The binder, a nanobody, covers a strongly charged patch on its target, arsenate reductase from Alphaproteobacteria, an enzyme that reduces arsenate to arsenite. The patch is built from loops and helix ends near the start of the chain, together with stretches that fold in beside them. Most of its charged side chains are basic, but one aspartate sits in the middle, so a binder has to satisfy both signs at close quarters. Everything below, structures and binding effects alike, was computed rather than measured.

The target sequence: MVLYGLKTCDTCRKALKALNADFVDVRADGVPQEVLAEAQAHFGDRLLNTRSTTWREMDEAARQGAPLDLIAAHPTLMKRPLIVDGDQMYLGWDKATQAALGA

The starting nanobody: DVQLVESGGGLVNPGGSLRLSCAASGRTSSIITSGWFRQAPGKEREFVVAIFNDGGTHDAVSLEGRFTISRDNAKNTVYLQINSLRPEDTAVYYCASNEKPSDDDAEDEGAYDYWGQGTLVTVSS

The predicted pose of the binder on its target:
């Protein structure tokens, strides 16, 4: 089980405390391209965080880029946590995700 | 609601130190994460440091560890210790807090629900 996120994110800190997961700091290490592609297939538009300062500081032309390219260039644009457990993926730390992971 | 009031700003010499305070009042038991931001003249407000509910902290890498956050829960007060002050540290310093766990990065202003009015720190050049 791997958790992609930020230690500066409250929900990531809560999820890490509740789970026995390996942590990947997406700001430092990014997210592997194959993981991003699978997450995009799974979550679609939910994957991109347009509320971030990174998004608001981008000019309009940059915002029109492909979501996977944007997240690869700016990992904090990915919503978090992204939790990968074998073939299963989860996005966020809501009650449904907590129940599914036994938390 | 939560109200935040910063204090402790003033004029300091380069190389000096200063401690800012952020006093919280109102529904302070709901505060999960507190942070400090600053805005230099003509610049956008930028992240300085945050303290999380579990007591862990995170500071902006560009500030080279010169900024330390601490918390006194008995006084509902968060502090910013600024060491080795430089002229480029001249800014209005704001404290901020959230009321519930955030999905946002604590470096992002969007992670915070409440903001103080700011306190001015001027480092002589």
């Amino acid at each position: 089980m791997v958790l992609y996120g930020l230690k500066t994110c409250d929900t990531c800190r809560k999820a890490l405390k509740a789970l026995n997961a390996d942590f990947v700091d997406v700001r430092a290490d990014g997210v592997p391209q194959e993981v991003l592609a699978e997450a995009q297939a799974h979550f679609g538009d939910r994957l991109l965080n347009t509320r971030s300062t990174t998004w608001r500081e981008m000019d309009e032309a940059a915002r029109q880029g492909a979501p996977l390219d944007l997240i690869a260039a700016h990992p904090t644009l990915m919503k978090r946590p992204l939790i990968v457990d074998g073939d299963q993926m989860y996005l966020g730390w809501d009650k449904a995700t907590q129940a599914a992971l036994g938390a | 609601d939560v109200q935040l009031v910063e204090s402790g700003g003033g004029l300091v010499n380069p190389g000096g130190s200063l401690r800012l305070s952020c006093a919280a009042s109102g529904r302070t038991s709901s505060i999960i994460t507190s942070g400090w931001f600053r805005q230099a003249p003509g610049k956008e407000r930028e992240f300085v440091v945050a303290i999380f509910n579990d007591g862990g902290t995170h500071d902006a890498v560009s500030l080279e560890g010169r900024f330390t956050i601490s918390r006194d829960n008995a006084k509902n007060t968060v502090y910013l210790q600024i060491n080795s002050l430089r002229p480029e540290d001249t800014a209005v310093y704001y404290c901020a807090s959230n009321e519930k766990p955030s999905d946002d990065d604590a470096e992002d202003e969007g992670a915070y629900d409440y903001w103080g009015q700011g306190t001015l720190v001027t480092v002589s050049s």

Both chains are numbered sequentially, so the nanobody positions don't follow an antibody numbering scheme.

In the starting model, the binder's CDR3 did most of the work. Its D104 formed a salt bridge with the target's R51, D105 and E107 each formed one with R27, and D108 formed one with R56 while also hydrogen bonding to T53. Two neutral binder side chains, T33 in CDR1 and N98 in CDR3, hydrogen bonded to D10, the target's lone acid in the patch. In CDR2, the binder's F52 lay against the target's T8 and R13, and D54 formed a salt bridge with R13. The backbone of S102 and A106 held CDR3 to the target's D10, T11 and T8.

The first variant carried D108→Y, near the end of CDR3. Flag on D108→Y: a large predicted loss of affinity. The aspartate had hydrogen bonded to the side chain and backbone of the target's T53 and formed the salt bridge with R56. With tyrosine there, the model gave no trustworthy placement, so no new contacts can be read from it. A likely reason is that a bulky aromatic ring replaced a small acid beside a basic residue. The starting design remained the best so far.

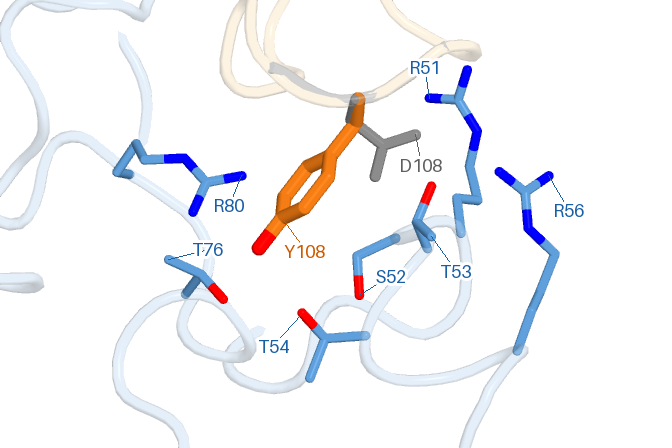
Close-up of D108→Y laid onto the earlier design's pose, with the old side chain gray, the new one orange and target residues including T53 and R56 blue. Dashes in these pictures mark polar contacts in a single prediction; some don't hold up in repeat predictions, and the text doesn't count them.

The next variant carried N98→R, at the start of CDR3. If I had to sum up N98→R in a word, it'd be better, by the model's prediction. The binder's asparagine had hydrogen bonded to the target's D10; the arginine formed a salt bridge with it instead. Elsewhere, the binder's E107 came to rest against R27, while D103 lost its hydrogen bond to T11. Pairing a positive charge with the patch's lone acid probably accounts for the gain. This mutation was carried forward, making the new design the best so far.

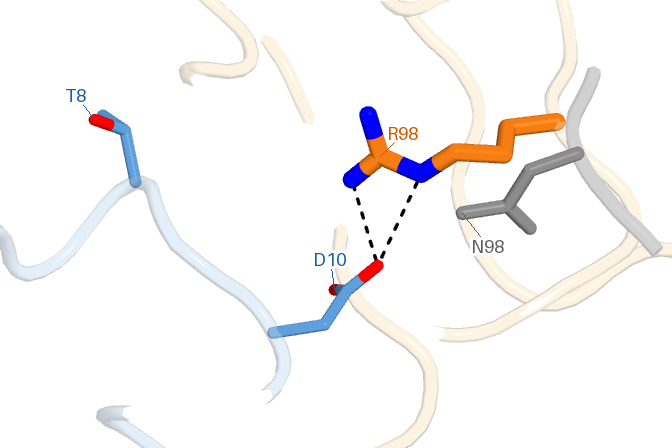
Close-up of N98→R beside the target's T8 and D10.

F52→N came next, in CDR2. When you put F52→N into the binder, predicted affinity for the target falls a long way. The phenylalanine had rested against the target's T8 and R13, and the asparagine couldn't be placed with any confidence. The loss may reflect swapping a large nonpolar side chain for a small polar one. The best design so far kept its phenylalanine.

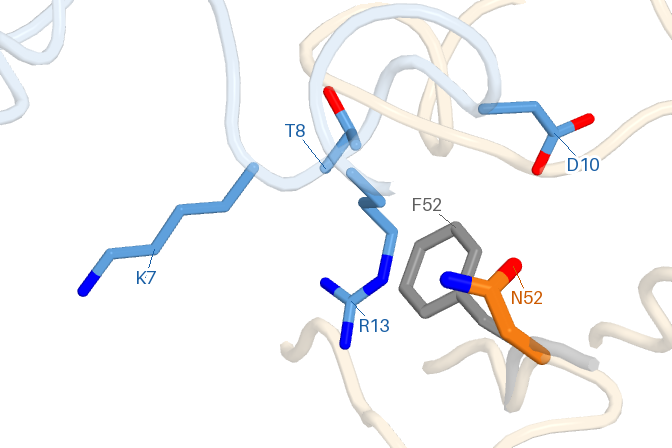
Close-up of F52→N laid onto the earlier design's pose, near the target's T8 and R13.

The same position was then changed to another aromatic, F52→Y. Per the model, F52→Y probably lowers affinity for the target, and by a large margin. That was surprising at the position itself, because the tyrosine kept the contacts with the target's T8 and R13 and added a hydrogen bond to the backbone of T8. Farther off, the binder's D104 lost its salt bridge with R51, and E107 no longer lay against R27. Those losses may contribute, but the contacts don't fully explain so large a drop. The mutation was not kept.

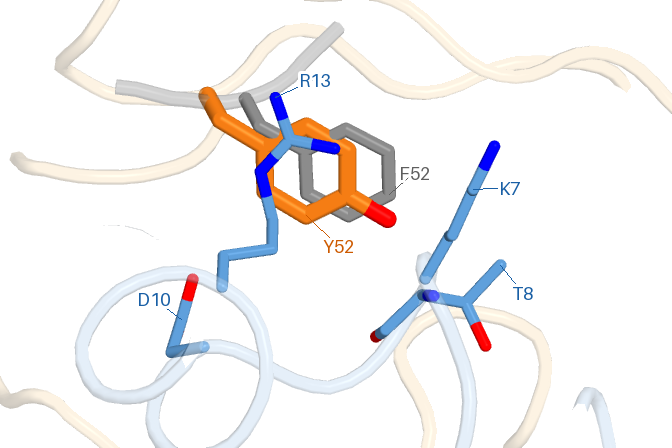
Close-up of F52→Y with the target's K7, T8, D10 and R13.

The next variant paired R98→Y with A106→Q, both in CDR3. Under R98→Y and A106→Q, predicted affinity for the target goes down. The binder's arginine had formed a salt bridge with the target's D10, and the tyrosine offered only a hydrogen bond. At 106, the glutamine kept both the backbone pairing with T8 and the contact against it. The pattern is consistent with the lost positive charge at 98 being costly, but the two mutations weren't separated. The best design so far kept R98 and A106.

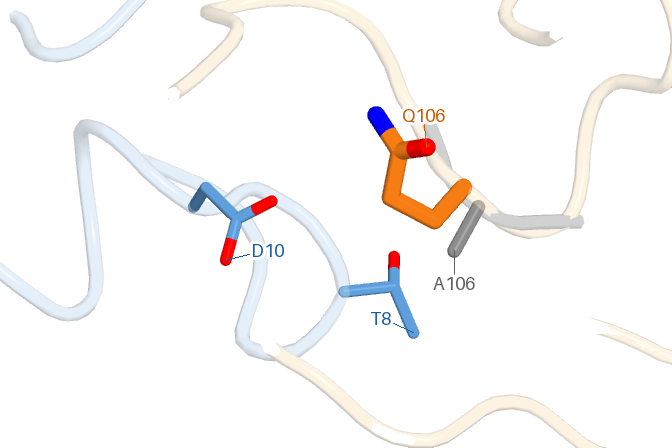
Close-up of A106→Q near the target's T8 and D10.

Another pair followed, F52→I in CDR2 and D108→Q in CDR3. Flag on F52→I and D108→Q: a large loss of affinity, as predicted. The isoleucine still touched the target's T8 and R13, and reached D10 as well. The glutamine stayed against T53 but gave up the aspartate's hydrogen bonds there for one to T54. The binder's D104 also lost its salt bridge with R51. The disturbed hydrogen bonding around T53 may be part of the cause, though the pair can't be divided. Neither mutation was carried forward.

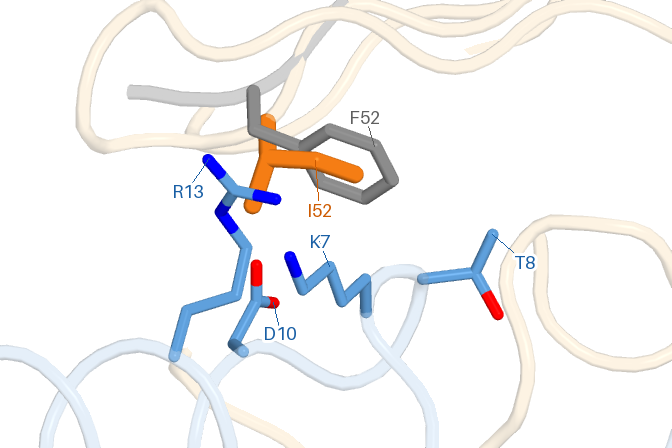
Close-up of F52→I with the target's T8, D10 and R13.

Three mutations then came together: F52→I and G56→K in CDR2, and S102→T in CDR3. If I had to sum up F52→I, G56→K and S102→T in a word, it'd be worse, with a large predicted drop. Before the change, the binder's F52 lay against the target's T8 and R13, G56 only grazed R13, and the backbone of S102 paired with D10 and T11. None of the three new residues could be placed reliably. One possible reason is that the lysine brought a positive charge toward the target's R13, but nothing here isolates it. The best design so far stood.

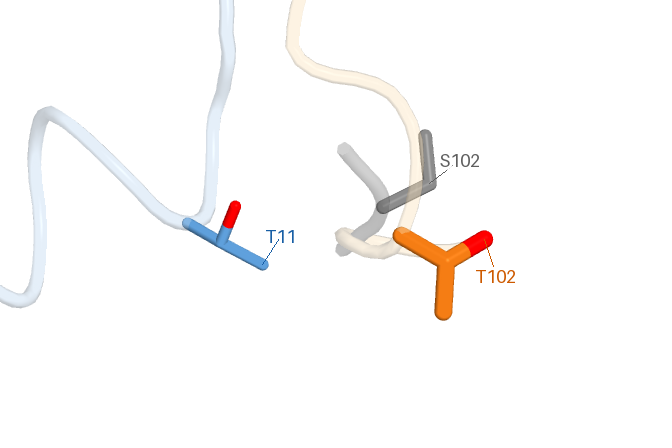
Close-up of S102→T laid onto the earlier design's pose, beside the target's T11.

D104→E was tested alone, in the middle of CDR3. When you put D104→E into the binder, predicted affinity for the target holds about level. The aspartate had formed a salt bridge with the target's R51. The glutamate formed the same bridge and also lay against the arginine. Keeping the negative charge is the likely reason so little changed. With no clear gain, the aspartate stayed.

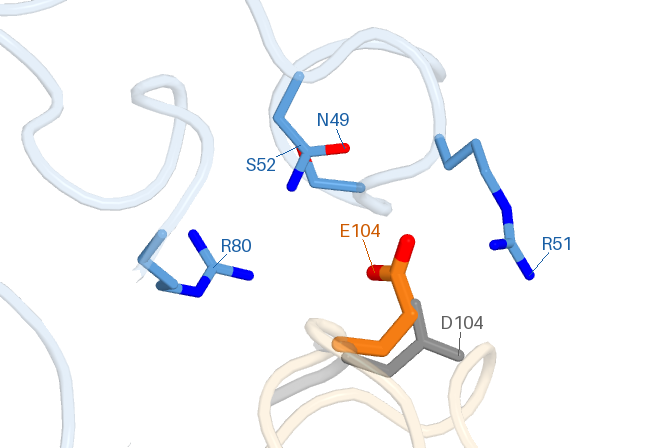
Close-up of D104→E with the target's N49, R51, S52 and R80.

S102→T was also tried by itself. Per the model, S102→T probably does not alter affinity for the target much. The binder's backbone at 102 kept its pairing with the target's D10 and T11, with one further backbone hydrogen bond to D10. Elsewhere, the binder's E44 came close to E57, an acid of the same charge. Since the contacts at 102 came from the backbone, a modest change of side chain had little to disturb. The serine was retained.

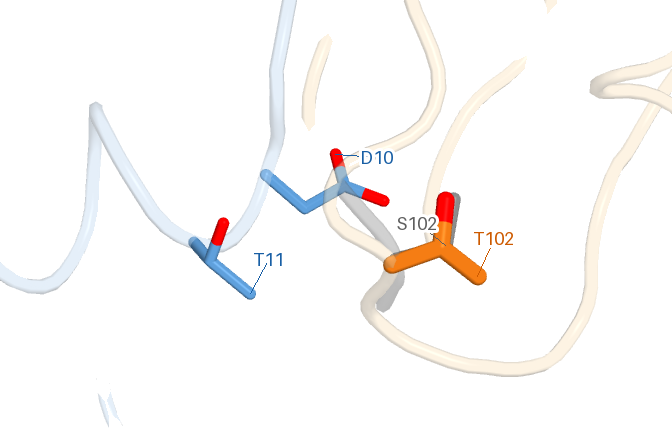
Close-up of S102→T near the target's D10 and T11.

The next variant combined T33→E in CDR1 with D103→N in CDR3. Under T33→E and D103→N, predicted affinity for the target goes down sharply. The binder's T33 had hydrogen bonded to the target's D10, whereas the glutamate made only slight contact. D103 had by then formed a salt bridge with R51, which the asparagine lost, although it gained hydrogen bonds with T11 and R80. The binder's R98 also lost its salt bridge with D10. Placing a second acid near D10 may have caused repulsion, but the two mutations can't be told apart. Both were dropped.

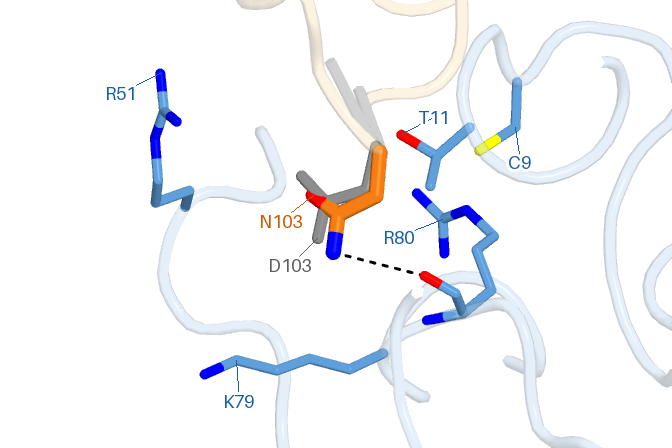
Close-up of D103→N with the target's T11, R51, K79 and R80.

F52→I returned, this time with D105→G in CDR3. Flag on F52→I and D105→G: a large predicted loss of affinity. The binder's D105 had formed a salt bridge with the target's R27, hydrogen bonded to T8 and touched L6. Glycine has no side chain to do any of that, which probably mattered, though the change at 52 may have mattered too. Neither new residue had a dependable position in the model. The best design so far was unchanged.

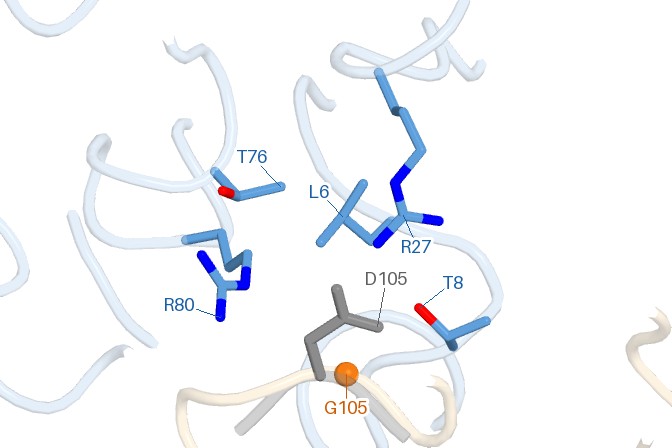
Close-up of D105→G laid onto the earlier design's pose, near the target's L6, T8 and R27.

D108→Y was then tried again, now in the background containing R98. If I had to sum up this second D108→Y in a word, it'd be worse, by a plain predicted margin. This time the tyrosine was placed, lying against the target's T53, but both of the aspartate's hydrogen bonds to T53 were gone. The binder's D104 also lost its salt bridge with R51. The large ring seems a poor substitute for a small acid here, as it was in the starting design. D108 stayed.

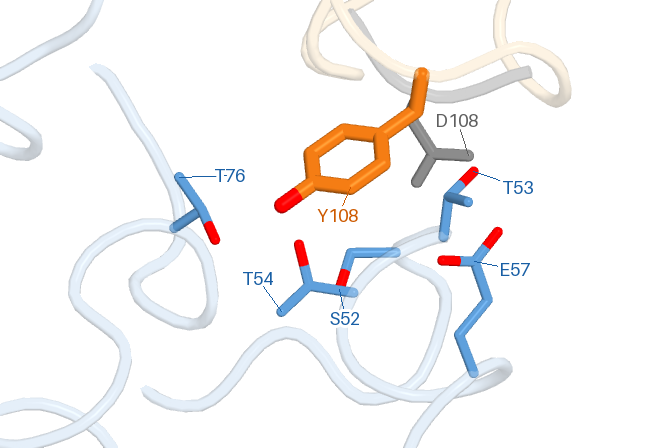
Close-up of D108→Y with the target's T53, T54, E57 and T76.

A triple variant carried I32→L in CDR1, G56→R in CDR2 and D108→S in CDR3. When you put I32→L, G56→R and D108→S into the binder, predicted affinity for the target falls heavily. The binder's I32 and G56 had made only marginal contact with the target's D10 and R13, while D108 had held T53 through two hydrogen bonds. No new residue could be placed with confidence. Loss of the acid at 108 is a plausible contributor, though the variant doesn't single it out. All three mutations were discarded.

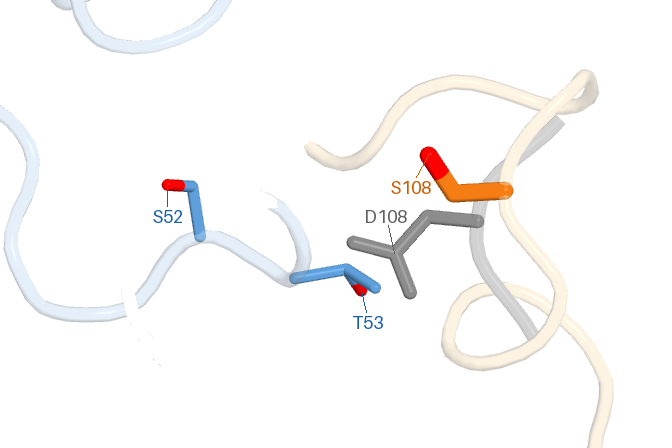
Close-up of D108→S near the target's S52 and T53.

S102→G was tested alone. Per the model, S102→G probably does not alter affinity for the target to any clear degree. The binder's backbone at 102 lost its link to the target's D10 but kept T11, with an additional backbone hydrogen bond there. Removing the side chain changed little, presumably because the backbone supplied the contacts. The serine again remained in the best design so far.

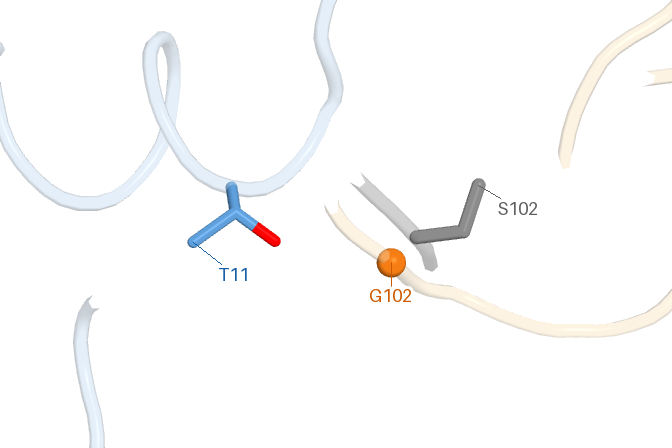
Close-up of S102→G beside the target's T11.

The next variant replaced two neighboring acids in CDR3, with D103→I and D104→A. Under D103→I and D104→A, predicted affinity for the target goes down. Both aspartates had formed salt bridges with the target's R51, and both bridges disappeared. The isoleucine lay against K79 and R80 and kept a backbone hydrogen bond to R80, while the alanine made only light contact with its surroundings. Losing two negative charges opposite an arginine is the likely reason, without showing which mattered more. Both aspartates were kept.

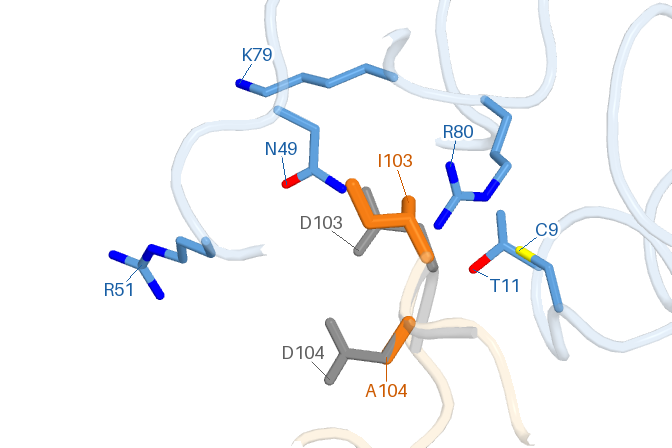
Close-up of D103→I and D104→A with the target's R51, K79 and R80.

Another triple variant joined I32→S and T33→H in CDR1 with D104→E in CDR3. Flag on I32→S, T33→H and D104→E: a predicted gain in affinity. The binder's new serine and histidine both hydrogen bonded to the target's D10, and the histidine also lay against it. The glutamate kept the salt bridge with R51 and added a hydrogen bond to N49, while R98 lost its salt bridge with D10. Since D104→E alone had made little difference, more polar contact from CDR1 may explain the gain, though a joint effect is possible. All three mutations were carried into the new best design so far.

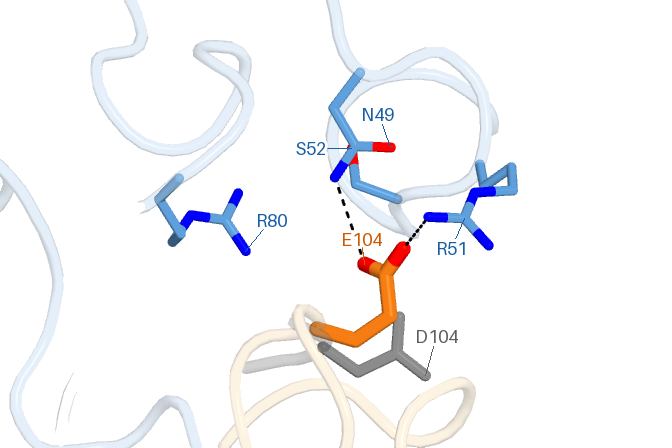
Close-up of D104→E near the target's N49, R51 and R80.

F52→L in CDR2 and E107→Q in CDR3 were then combined. If I had to sum up F52→L and E107→Q in a word, it'd be better, again as a prediction. The leucine kept the phenylalanine's contacts with the target's T8 and R13. The glutamine exchanged a salt bridge with R27 for a hydrogen bond and close contact. The backbone of the binder's N53 gained a hydrogen bond to D10, and D54 settled against R13 and K17. In return, S32 lost its hydrogen bond to D10, H33 no longer lay against D10, and P101 left K14. The closer CDR2 contacts may explain the gain, but neither mutation can claim it alone. Both were carried forward in the new best design so far.

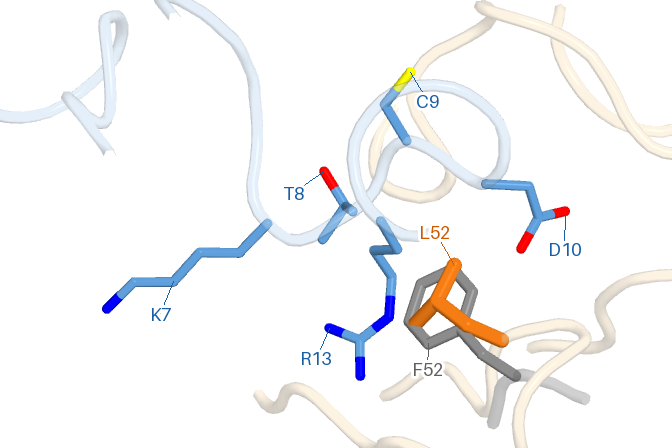
Close-up of F52→L with the target's T8, D10 and R13.

One more variant carried P101→V, S102→D and A106→L, all in CDR3. When you put P101→V, S102→D and A106→L into the binder, predicted affinity for the target falls by a large margin. The binder's P101 had only brushed the target's D10, while the backbone of S102 held T11 and that of A106 held T8. None of the replacements had a reliable position. The aspartate may have suffered from adding negative charge near D10, but the bulkier residue at 106 could equally have contributed. The three mutations were rejected.

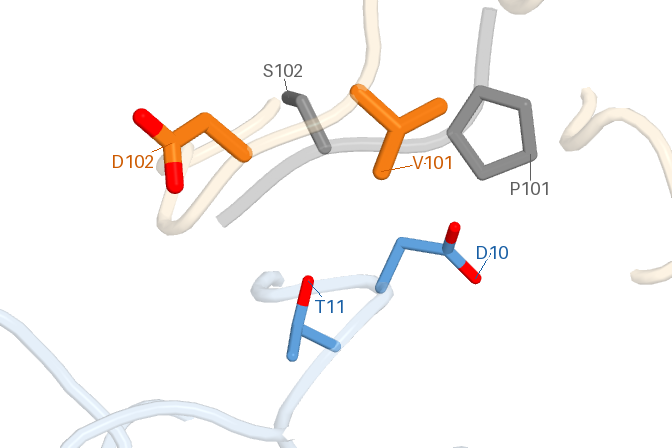
Close-up of P101→V and S102→D near the target's D10 and T11.

The overall best was therefore the design that combined N98→R, I32→S, T33→H, D104→E, F52→L and E107→Q, with a predicted affinity far better than that of the starting nanobody.

The final nanobody: DVQLVESGGGLVNPGGSLRLSCAASGRTSSISHSGWFRQAPGKEREFVVAILNDGGTHDAVSLEGRFTISRDNAKNTVYLQINSLRPEDTAVYYCASREKPSDEDAQDEGAYDYWGQGTLVTVSS

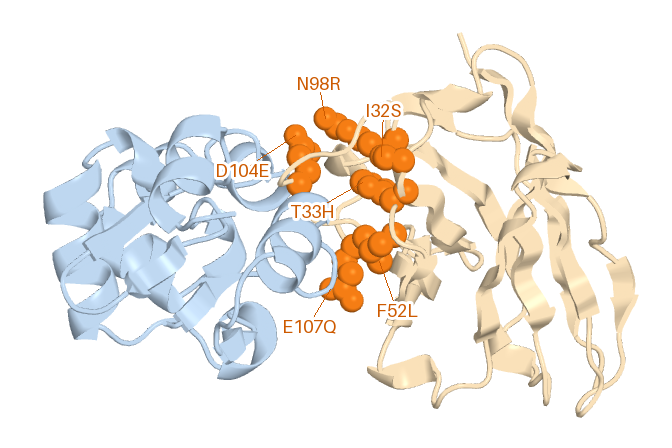
The whole final complex, with the target pale blue, the binder pale orange and the side chains that differ from the start shown as orange spheres.

What this target wants from a binder, so far as the predictions go, is acids in CDR3 matched to its basic residues. The clearest case is position 108, where aspartate holds T53: tyrosine lost ground in two backgrounds, and glutamine and serine appeared only in losing combinations. At 104, aspartate and glutamate both serve opposite R51, but an uncharged residue looks risky. D105 reaches R27, T8 and L6 and seems worth keeping, although glycine was tested only alongside another mutation. At 107, glutamine is an acceptable partner for R27, so a full charge isn't essential there. The case for aspartate at 103 is weaker, since its replacements always came with other changes.

Around the target's D10, the predictions favor positive or neutral polar side chains. Arginine at 98 improved on asparagine by itself, even though its salt bridge was absent from later models. Histidine at 33 belonged to a winning combination, while glutamate there belonged to a losing one. More acid near D10 is best avoided.

Position 52 favors a nonpolar side chain against T8 and R13. Phenylalanine worked, and leucine succeeded together with E107→Q. Asparagine and tyrosine each lost heavily alone, and isoleucine failed in every combination tried, though never by itself. D54, unchanged throughout, formed salt bridges with R13 and K17 in the final model and is a sensible residue to preserve. Lysine or arginine at 56 appeared only in failed combinations, so adding positive charge near R13 deserves caution.

Finally, 102 and 106 contribute mainly through their backbone. Serine, threonine and glycine were nearly interchangeable at 102. Alanine at 106 is the safer choice, because glutamine and leucine were seen only in losing company.